# Reshaping a nanobody against an MD-2-related lipid-recognition protein

The target, an MD-2-related lipid-recognition domain-containing protein from Mortierellaceae: MSFISGQIVPSPNAAGASHIGPNSRIEIHLNDVSLQDAPSTLLAEGIVITGPSSQLSFPIPFCLTYDHHRVEERFSYSISVRVTDLSPTKKDQLTWITTTRCSVLNCGNPKSDINVTVDPIVGDQ

The starting nanobody, numbered sequentially rather than by an antibody scheme: DVQLQASGGGSVQAGGSLRLSCVASQNVSSFYSLGWYRQVPGSQRERVALIIDDYTDYAGSVEGRFTISRDNAKNSIYLQMNNLKPEDSAVYYCRASDDEDYWGQGTQVTVSS

Backbone model:
């Protein structure tokens, strides 16, 4: 098993959130994205949940474990992040998402200090 | 060097419709995300609509009135705008993004009451 790690950071153009708030599900996916016009294939996943009285300040560290035998050097891989609201009133609404491709895992590339940029989803500011 | 050409803006009365188009110089399917943004003078550019794979999202102020779509054969993305309101008046910009951002030149939408 191998590790890939880094931090989730807000987009430079995001209106000023310093944290991901309570009642959030943060999904971090390592994807095989080699096939144009086809869905990506999930290689590894991390899930972080904030409770009703907690939050996580940016930068938010992550570490994913993956099977390096499933990595083919000629294939393309990326990290994506989606954050959803768990509160009853917002029922799985997306609150943050990656909108810029975060390419990783090629030809023995370093697998640490990756910055994964997320944008807030409009439902507001 | 990706080029995005936006068009379809114009003047329309409240309640009317417009369809914006954005033509890319390469396959729109090659981008991680596609979107439409708008800006009024003195304000920050705001996201109006977004496509990532099969996922779409809209600003709350346009939900149910605007529809983003793409046509991979024409290398184009579209914004269908229905039930336009004066507060929708802005310059609309298309965006295509992978590890870099590419922006159209903008097209003006003006909605009069």
């Amino acid at each position: 098993m191998s590790f890939i790690s880094g931090q989730i950071v807000p987009s430079p153009n995001a209106a000023g959130a310093s944290h991901i708030g309570p009642n959030s599900r943060i999904e971090i996916h390592l994807n095989d994205v080699s096939l144009q016009d086809a869905p990506s294939t999930l290689l590894a996943e991390g899930i972080v949940i904030t409770g009703p009285s907690s939050q996580l300040s940016f930068p938010i560290p992550f570490c994913l474990t993956y099977d390096h035998h499933r990595v083919e050097e000629r294939f393309s891989y990326s990290i994506s992040v989606r954050v959803t609201d768990l509160s009853p009133t917002k029922k799985d609404q997306l609150t943050w998402i990656t909108t810029t491709r975060c390419s990783v895992l090629n030809c023995g590339n370093p697998k640490s200090d990756i910055n994964v940029t997320v944008d807030p989803i409009v439902g507001d500011q | 060097d990706v080029q995005l050409q936006a068009s379809g803006g114009g003047s329309v009365q409240a309640g009317g419709s417009l369809r914006l188009s954005c033509v890319a110089s390469q396959n729109v399917s090659s981008f991680y995300s596609l979107g439409w943004y708008r800006q009024v003078p003195g304000s920050q550019r705001e996201r109006v609509a977004l496509i990532i794979d099969d996922y779409t999202d809209y600003a709350g102020s346009v939900e149910g009135r605007f529809t983003i779509s793409r046509d991979n054969a024409k290398n184009s993305i579209y914004l269908q705008m229905n039930n336009l309101k004066p507060e929708d008046s802005a310059v609309y910009y298309c965006r295509a993004s992978d590890d870099e951002d590419y922006w159209g030149q903008g097209t003006q939408v003006t909605v009069s009451s």

The target's site combined strand residues S80, R82, I97, D119 and P120 with loops including Q36–S40, L94, T98–S103 and I121–G123. The nanobody's CDR1 and CDR3 initially met the target's T98–R101 stretch, while CDR2 rested against L94, I97 and T99.

All structures and binding effects here are model predictions, and experiments might disagree. Each mutant was built on the working design, the best so far, and compared with it.

## D57→N

For the D57→N mutant, predicted binding was better. This CDR2 residue only grazed the target's I121, before and after. Removing a charge near a hydrophobic side chain may have helped, but the contacts offered no clear explanation. N57 was carried forward.

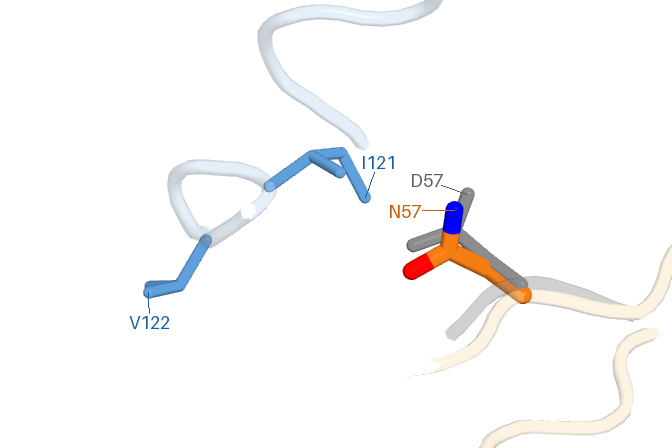
D57→N near the target's I121 and V122, with the old side chain gray, the new one orange and target residues blue. Dashes in these pictures mark polar contacts in a single prediction; the text goes by what most predictions agree on, which may be fewer bonds.

## R95→H + D98→Y

Swapped into the working design, R95→H + D98→Y severely impaired predicted binding. In CDR3, R95 had hydrogen-bonded to the target's T99 and T100, while D98 had paired backbone to backbone with its R101. The mutant had no reliable docking position. Histidine may have been too short to replace arginine, though tyrosine's bulk could also have been responsible.

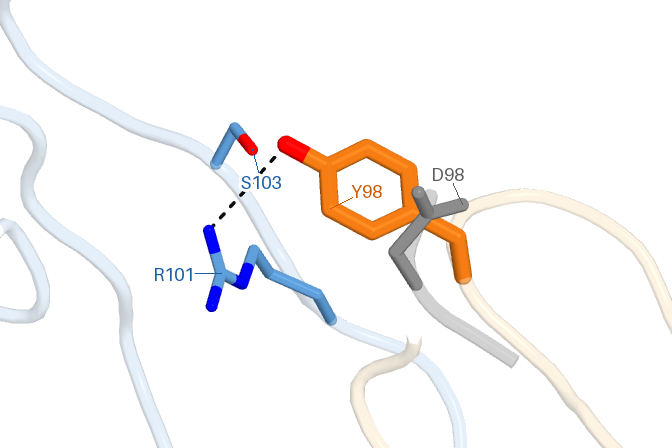
D98→Y beside the target's R101 and S103.

## S97→V + D99→Q

As I read the prediction, S97→V + D99→Q was a large loss for binding. The binder's S97 had brushed the target's T99 and T100, and its D99 had hydrogen-bonded to S103. No trustworthy complex emerged, leaving it unclear whether branching at 97 or losing the acid at 99 mattered more.

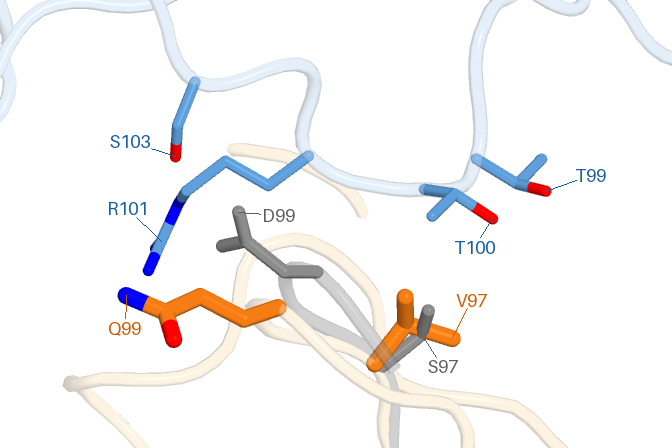
S97→V + D99→Q laid onto the earlier design's pose, with the target's T99, T100, R101 and S103.

## S97→E

With S97→E, modelled affinity seemed lower than the working design's. Glutamate packed against the target's T100 and hydrogen-bonded to the R101 backbone, while the binder's D53 and D98 gained salt bridges to R82 and R101, respectively. However, the binder's S33, L50 and R95 each lost a contact with T99. That grip was apparently worth more than the additions.

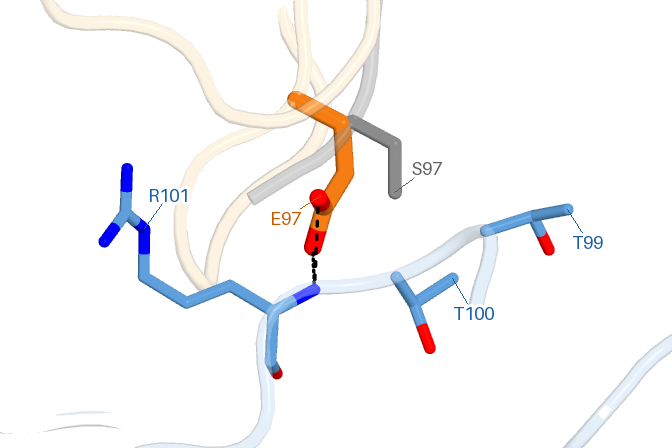
S97→E alongside the target's T99, T100 and R101.

## S97→I + D99→G

Computed against the working design, S97→I + D99→G came out strongly negative for binding. Isoleucine put a branched group where serine had skimmed the target's T99 and T100, and glycine removed the side chain that had bonded to S103. Again the binder found no dependable placement, and either substitution could have been the cause.

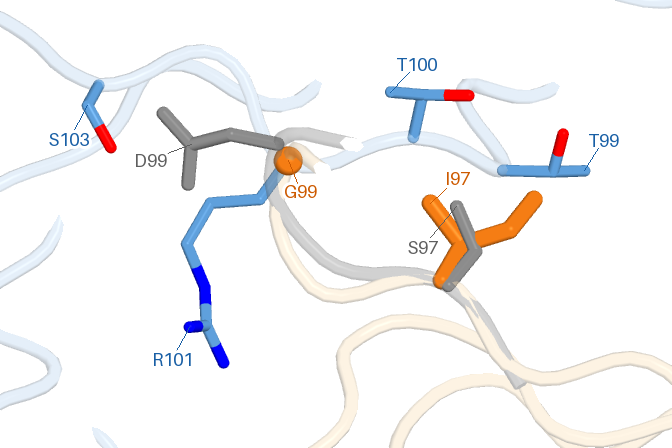
S97→I + D99→G laid onto the earlier design's pose, near the target's T99, T100, R101 and S103.

## S30→D + D99→E

S30→D + D99→E was worth a look because it improved predicted binding. In CDR1, D30 replaced serine's packing against the target's Q36 with a hydrogen bond and kept its backbone bond to R101. In CDR3, the longer E99 still bonded to the target's S103 and now also lay against R101. Each added something plausible, and both joined the working design.

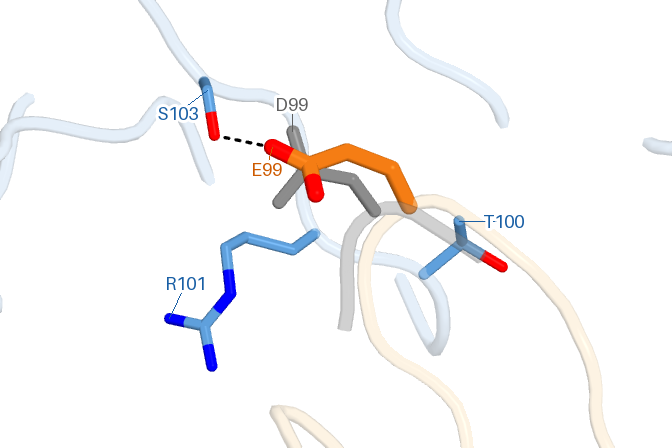
D99→E with the target's T100, R101 and S103.

## S33→T + I52→G

The S33→T + I52→G mutant was predicted to bind worse. T33 preserved serine's contacts with the target's T99, but glycine gave up CDR2's packing at 52 against I97 and T99. Elsewhere, the binder's Y32 lost its bond to the T98 backbone, framework R47 traded the target's D119 and P120 for I121, and D54 gained a salt bridge to R82. The missing isoleucine was the likelier cause, though it was not tested alone.

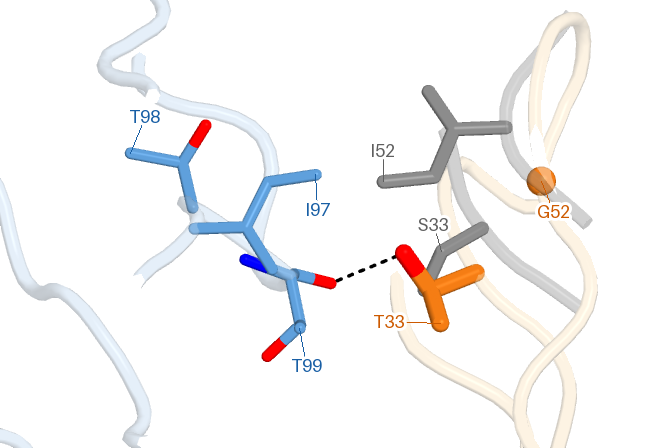
S33→T + I52→G facing the target's I97, T98 and T99.

## E99→N

Placed in the working design, E99→N left predicted binding about the same. Asparagine kept the packing on the target's R101 and the bond to S103, adding a bond to the R101 backbone. The binder's D101 also picked up a bond to T100. A negative charge at 99 therefore seemed dispensable here. E99 stayed.

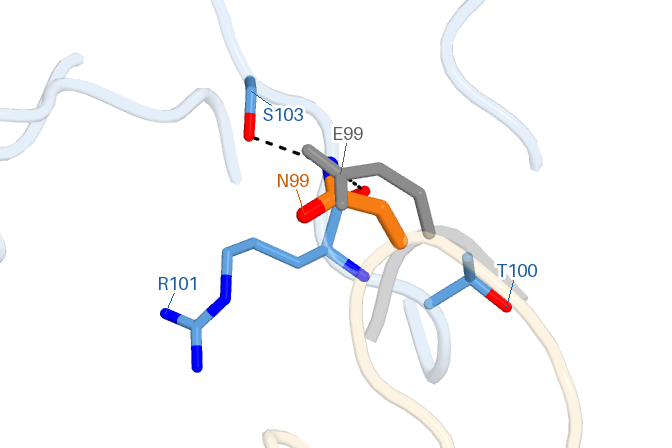
E99→N next to the target's T100, R101 and S103.

## S29→T + Y32→W

To my eye, S29→T + Y32→W was a loss for modelled binding. In CDR1, T29 lost serine's hydrogen bond to the target's D37. Tryptophan reached the target's S80 and kept tyrosine's contacts with T99–R101 and the T98 backbone, but lost the other bond to T98 and the packing there. The larger ring evidently did not make up for what the pair removed.

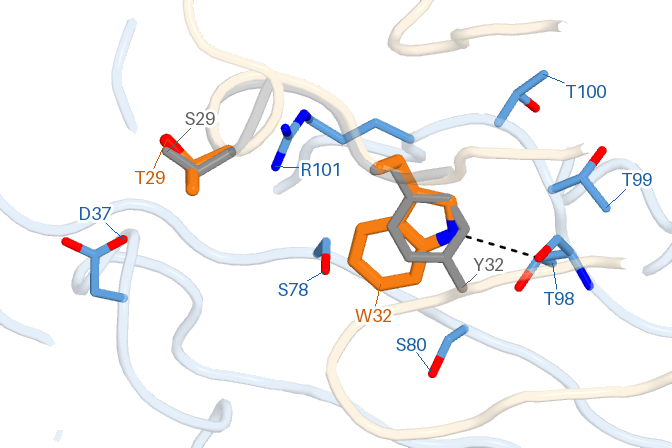
S29→T + Y32→W with the target's D37, S80 and T98–R101.

## F31→L + Y32→F

Predicted affinity appeared lower with F31→L + Y32→F. The binder's residue 31 made only glancing contact with the target's R101 either way. F32 still packed along T98–R101 but, lacking a hydroxyl, lost both hydrogen bonds to T98. That suggested the hydroxyl mattered, although L31 could have affected the loop's shape.

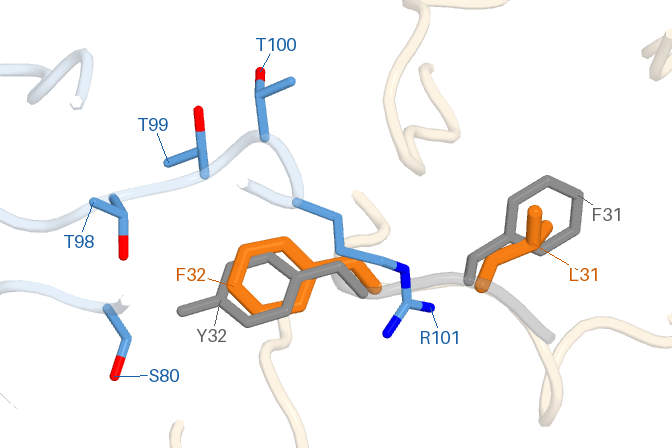
F31→L + Y32→F near the target's S80 and T98–R101.

## I52→L + D53→E

Compared with the working design, I52→L + D53→E was computed to be positive for binding. L52 kept the packing on the target's I97 but let go of T99. Where D53 had hardly reached the target's S40, E53 packed against P39 and S40 and hydrogen-bonded to both the side chain and backbone of S40.

The binder's D101 also gained a bond to T100, while Y32 lost its packing on T98 and its bond to that backbone. Glutamate's extra reach probably helped, but the gain belonged to the pair, and both were kept.

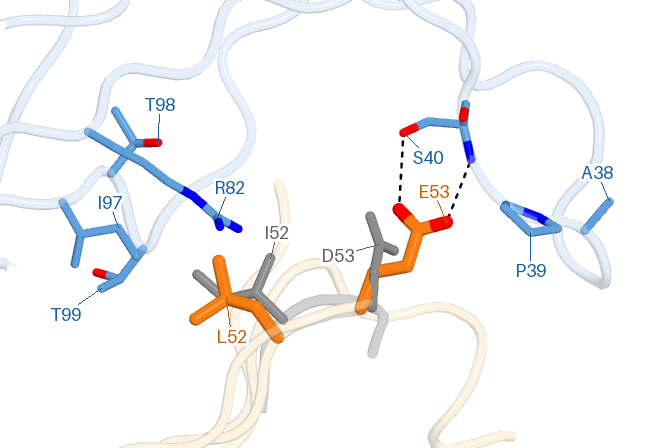
I52→L + D53→E with the target's P39, S40, R82 and I97–T99.

## Y32→Q + D101→Y

Y32→Q + D101→Y merited a look because it sharply weakened predicted binding. Q32 retained packing on the target's T99 and T100 but lost R101 and the bond to T98. In CDR3, Y101 traded aspartate's bond to T100 for packing, and bonded to the target's T99 and D119.

Although the binder's E99 gained a salt bridge to R101, E53 slipped off P39 and R95 lost its bonds to T99 and T100. Removing one ring and introducing another may both have unsettled the central contacts.

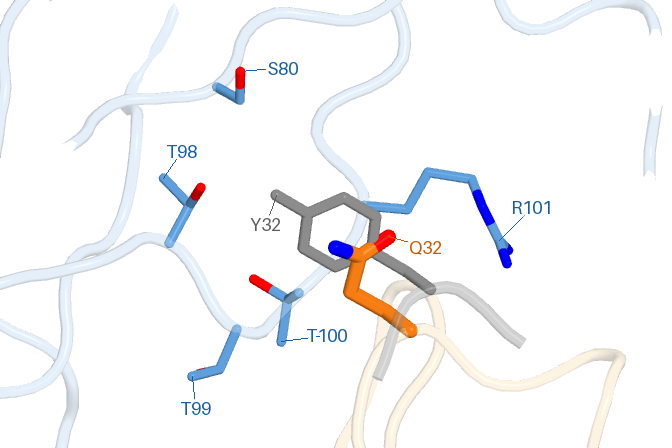
Y32→Q beside the target's S80 and T98–R101.

## Y55→L

For the Y55→L mutant, the modelled interface bound about as well as before. Leucine preserved this CDR2 position's packing on the target's L94 and I97 and added R82. The patch seemed to need hydrophobic cover, with no particular demand for a ring. Y55 remained.

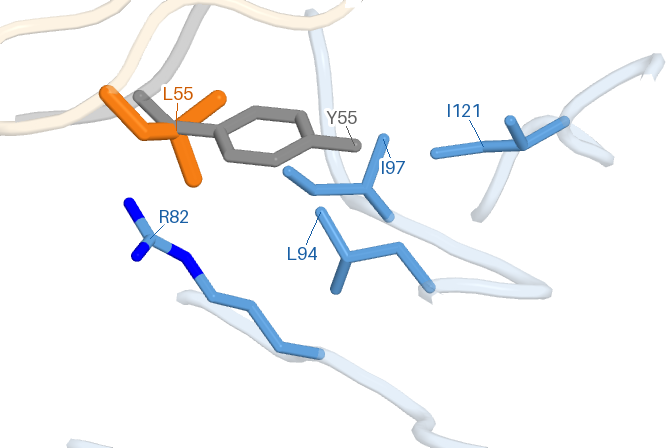
Y55→L against the target's R82, L94, I97 and I121.

## D101→I

Introduced into the working design, D101→I boosted predicted binding. Isoleucine replaced a hydrogen bond to the target's T100 with packing, which may have suited threonine's methyl group while avoiding the cost of burying a charge.

The binder's S97 also settled against T100, E99 formed a salt bridge with R101, and R47 exchanged its D119 salt bridge for packing on I121. The binder's S33 and L50 stopped packing on T99, but this time R95 kept its bond there. I101 was carried forward.

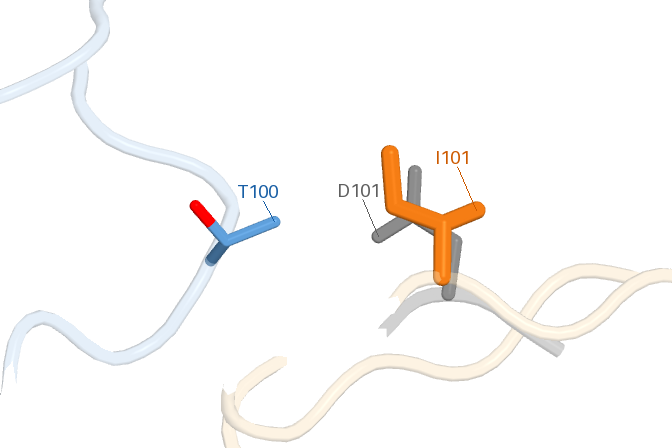
D101→I beside the target's T100.

## S33→R + E99→K

By my reading of the model, S33→R + E99→K was a major loss for binding. R33 lost serine's bond to the target's T99 backbone, and K99 made no stable contact where glutamate had engaged R101 and S103.

The binder shifted: D30 lost its bonds to the target's Q36 and R101, E53 lost the S40 backbone and reached S78 and R101, and N72 bonded to the Q36 backbone. Crowding at 33 and repulsion between lysine and the target's R101 were both plausible causes.

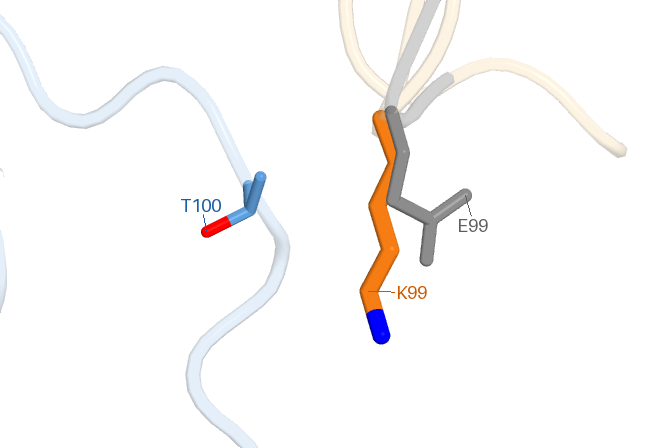
E99→K near the target's T100, with the old binder laid onto the new pose.

## V28→I

The V28→I mutant's predicted affinity seemed essentially unchanged. Neither side chain at this CDR1 position made lasting contact with the target, so the extra carbon presumably had little to act on. V28 stayed.

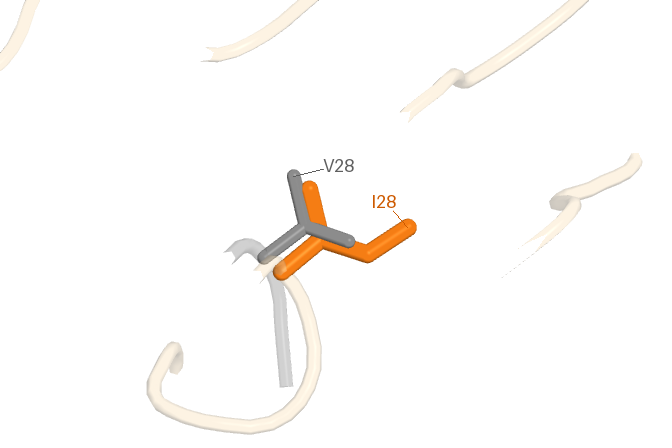
V28→I, with no target residue close enough to be drawn.

## The final design

The best design carried S30→D + I52→L + D53→E + D57→N + D99→E + D101→I. It was predicted to bind far better than the starting nanobody, with a confidently modelled interface.

Its sequence: DVQLQASGGGSVQAGGSLRLSCVASQNVSDFYSLGWYRQVPGSQRERVALILEDYTNYAGSVEGRFTISRDNAKNSIYLQMNNLKPEDSAVYYCRASDEEIYWGQGTQVTVSS

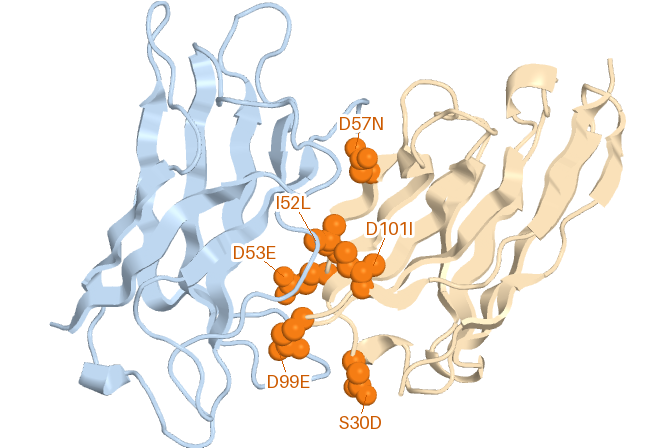
The final complex, with the target pale blue, the binder pale orange and side chains that differ from the start as orange spheres.

## What this target wants

The predictions favored a close hold on the target's T98–R101 stretch. The binder supplied tyrosine at 32 for both packing and hydrogen bonding, small serines at 33 and 97 and arginine at 95 for bonds to T99, and the backbones of 30 and 98 for bonds to R101. Isoleucine at binder position 101 suited the target's T100, while position 99 took glutamate, or asparagine when tested, to engage R101 and S103.

Around that core, the models favored hydrophobic side chains at binder positions 52 and 55 over the target's I97 and L94, neutral asparagine at 57 near I121, aspartate at 30 for Q36, and glutamate at 53 to reach P39 and S40.

They disfavored glutamate at binder position 97. With less certainty, since these came in pairs, they also argued against replacing the binder's Y32 or R95, branching at 97, glycine at 52, and positive charges at 33 or 99. New salt bridges did not rescue predicted binding when R95 lost its hold on the target's T99.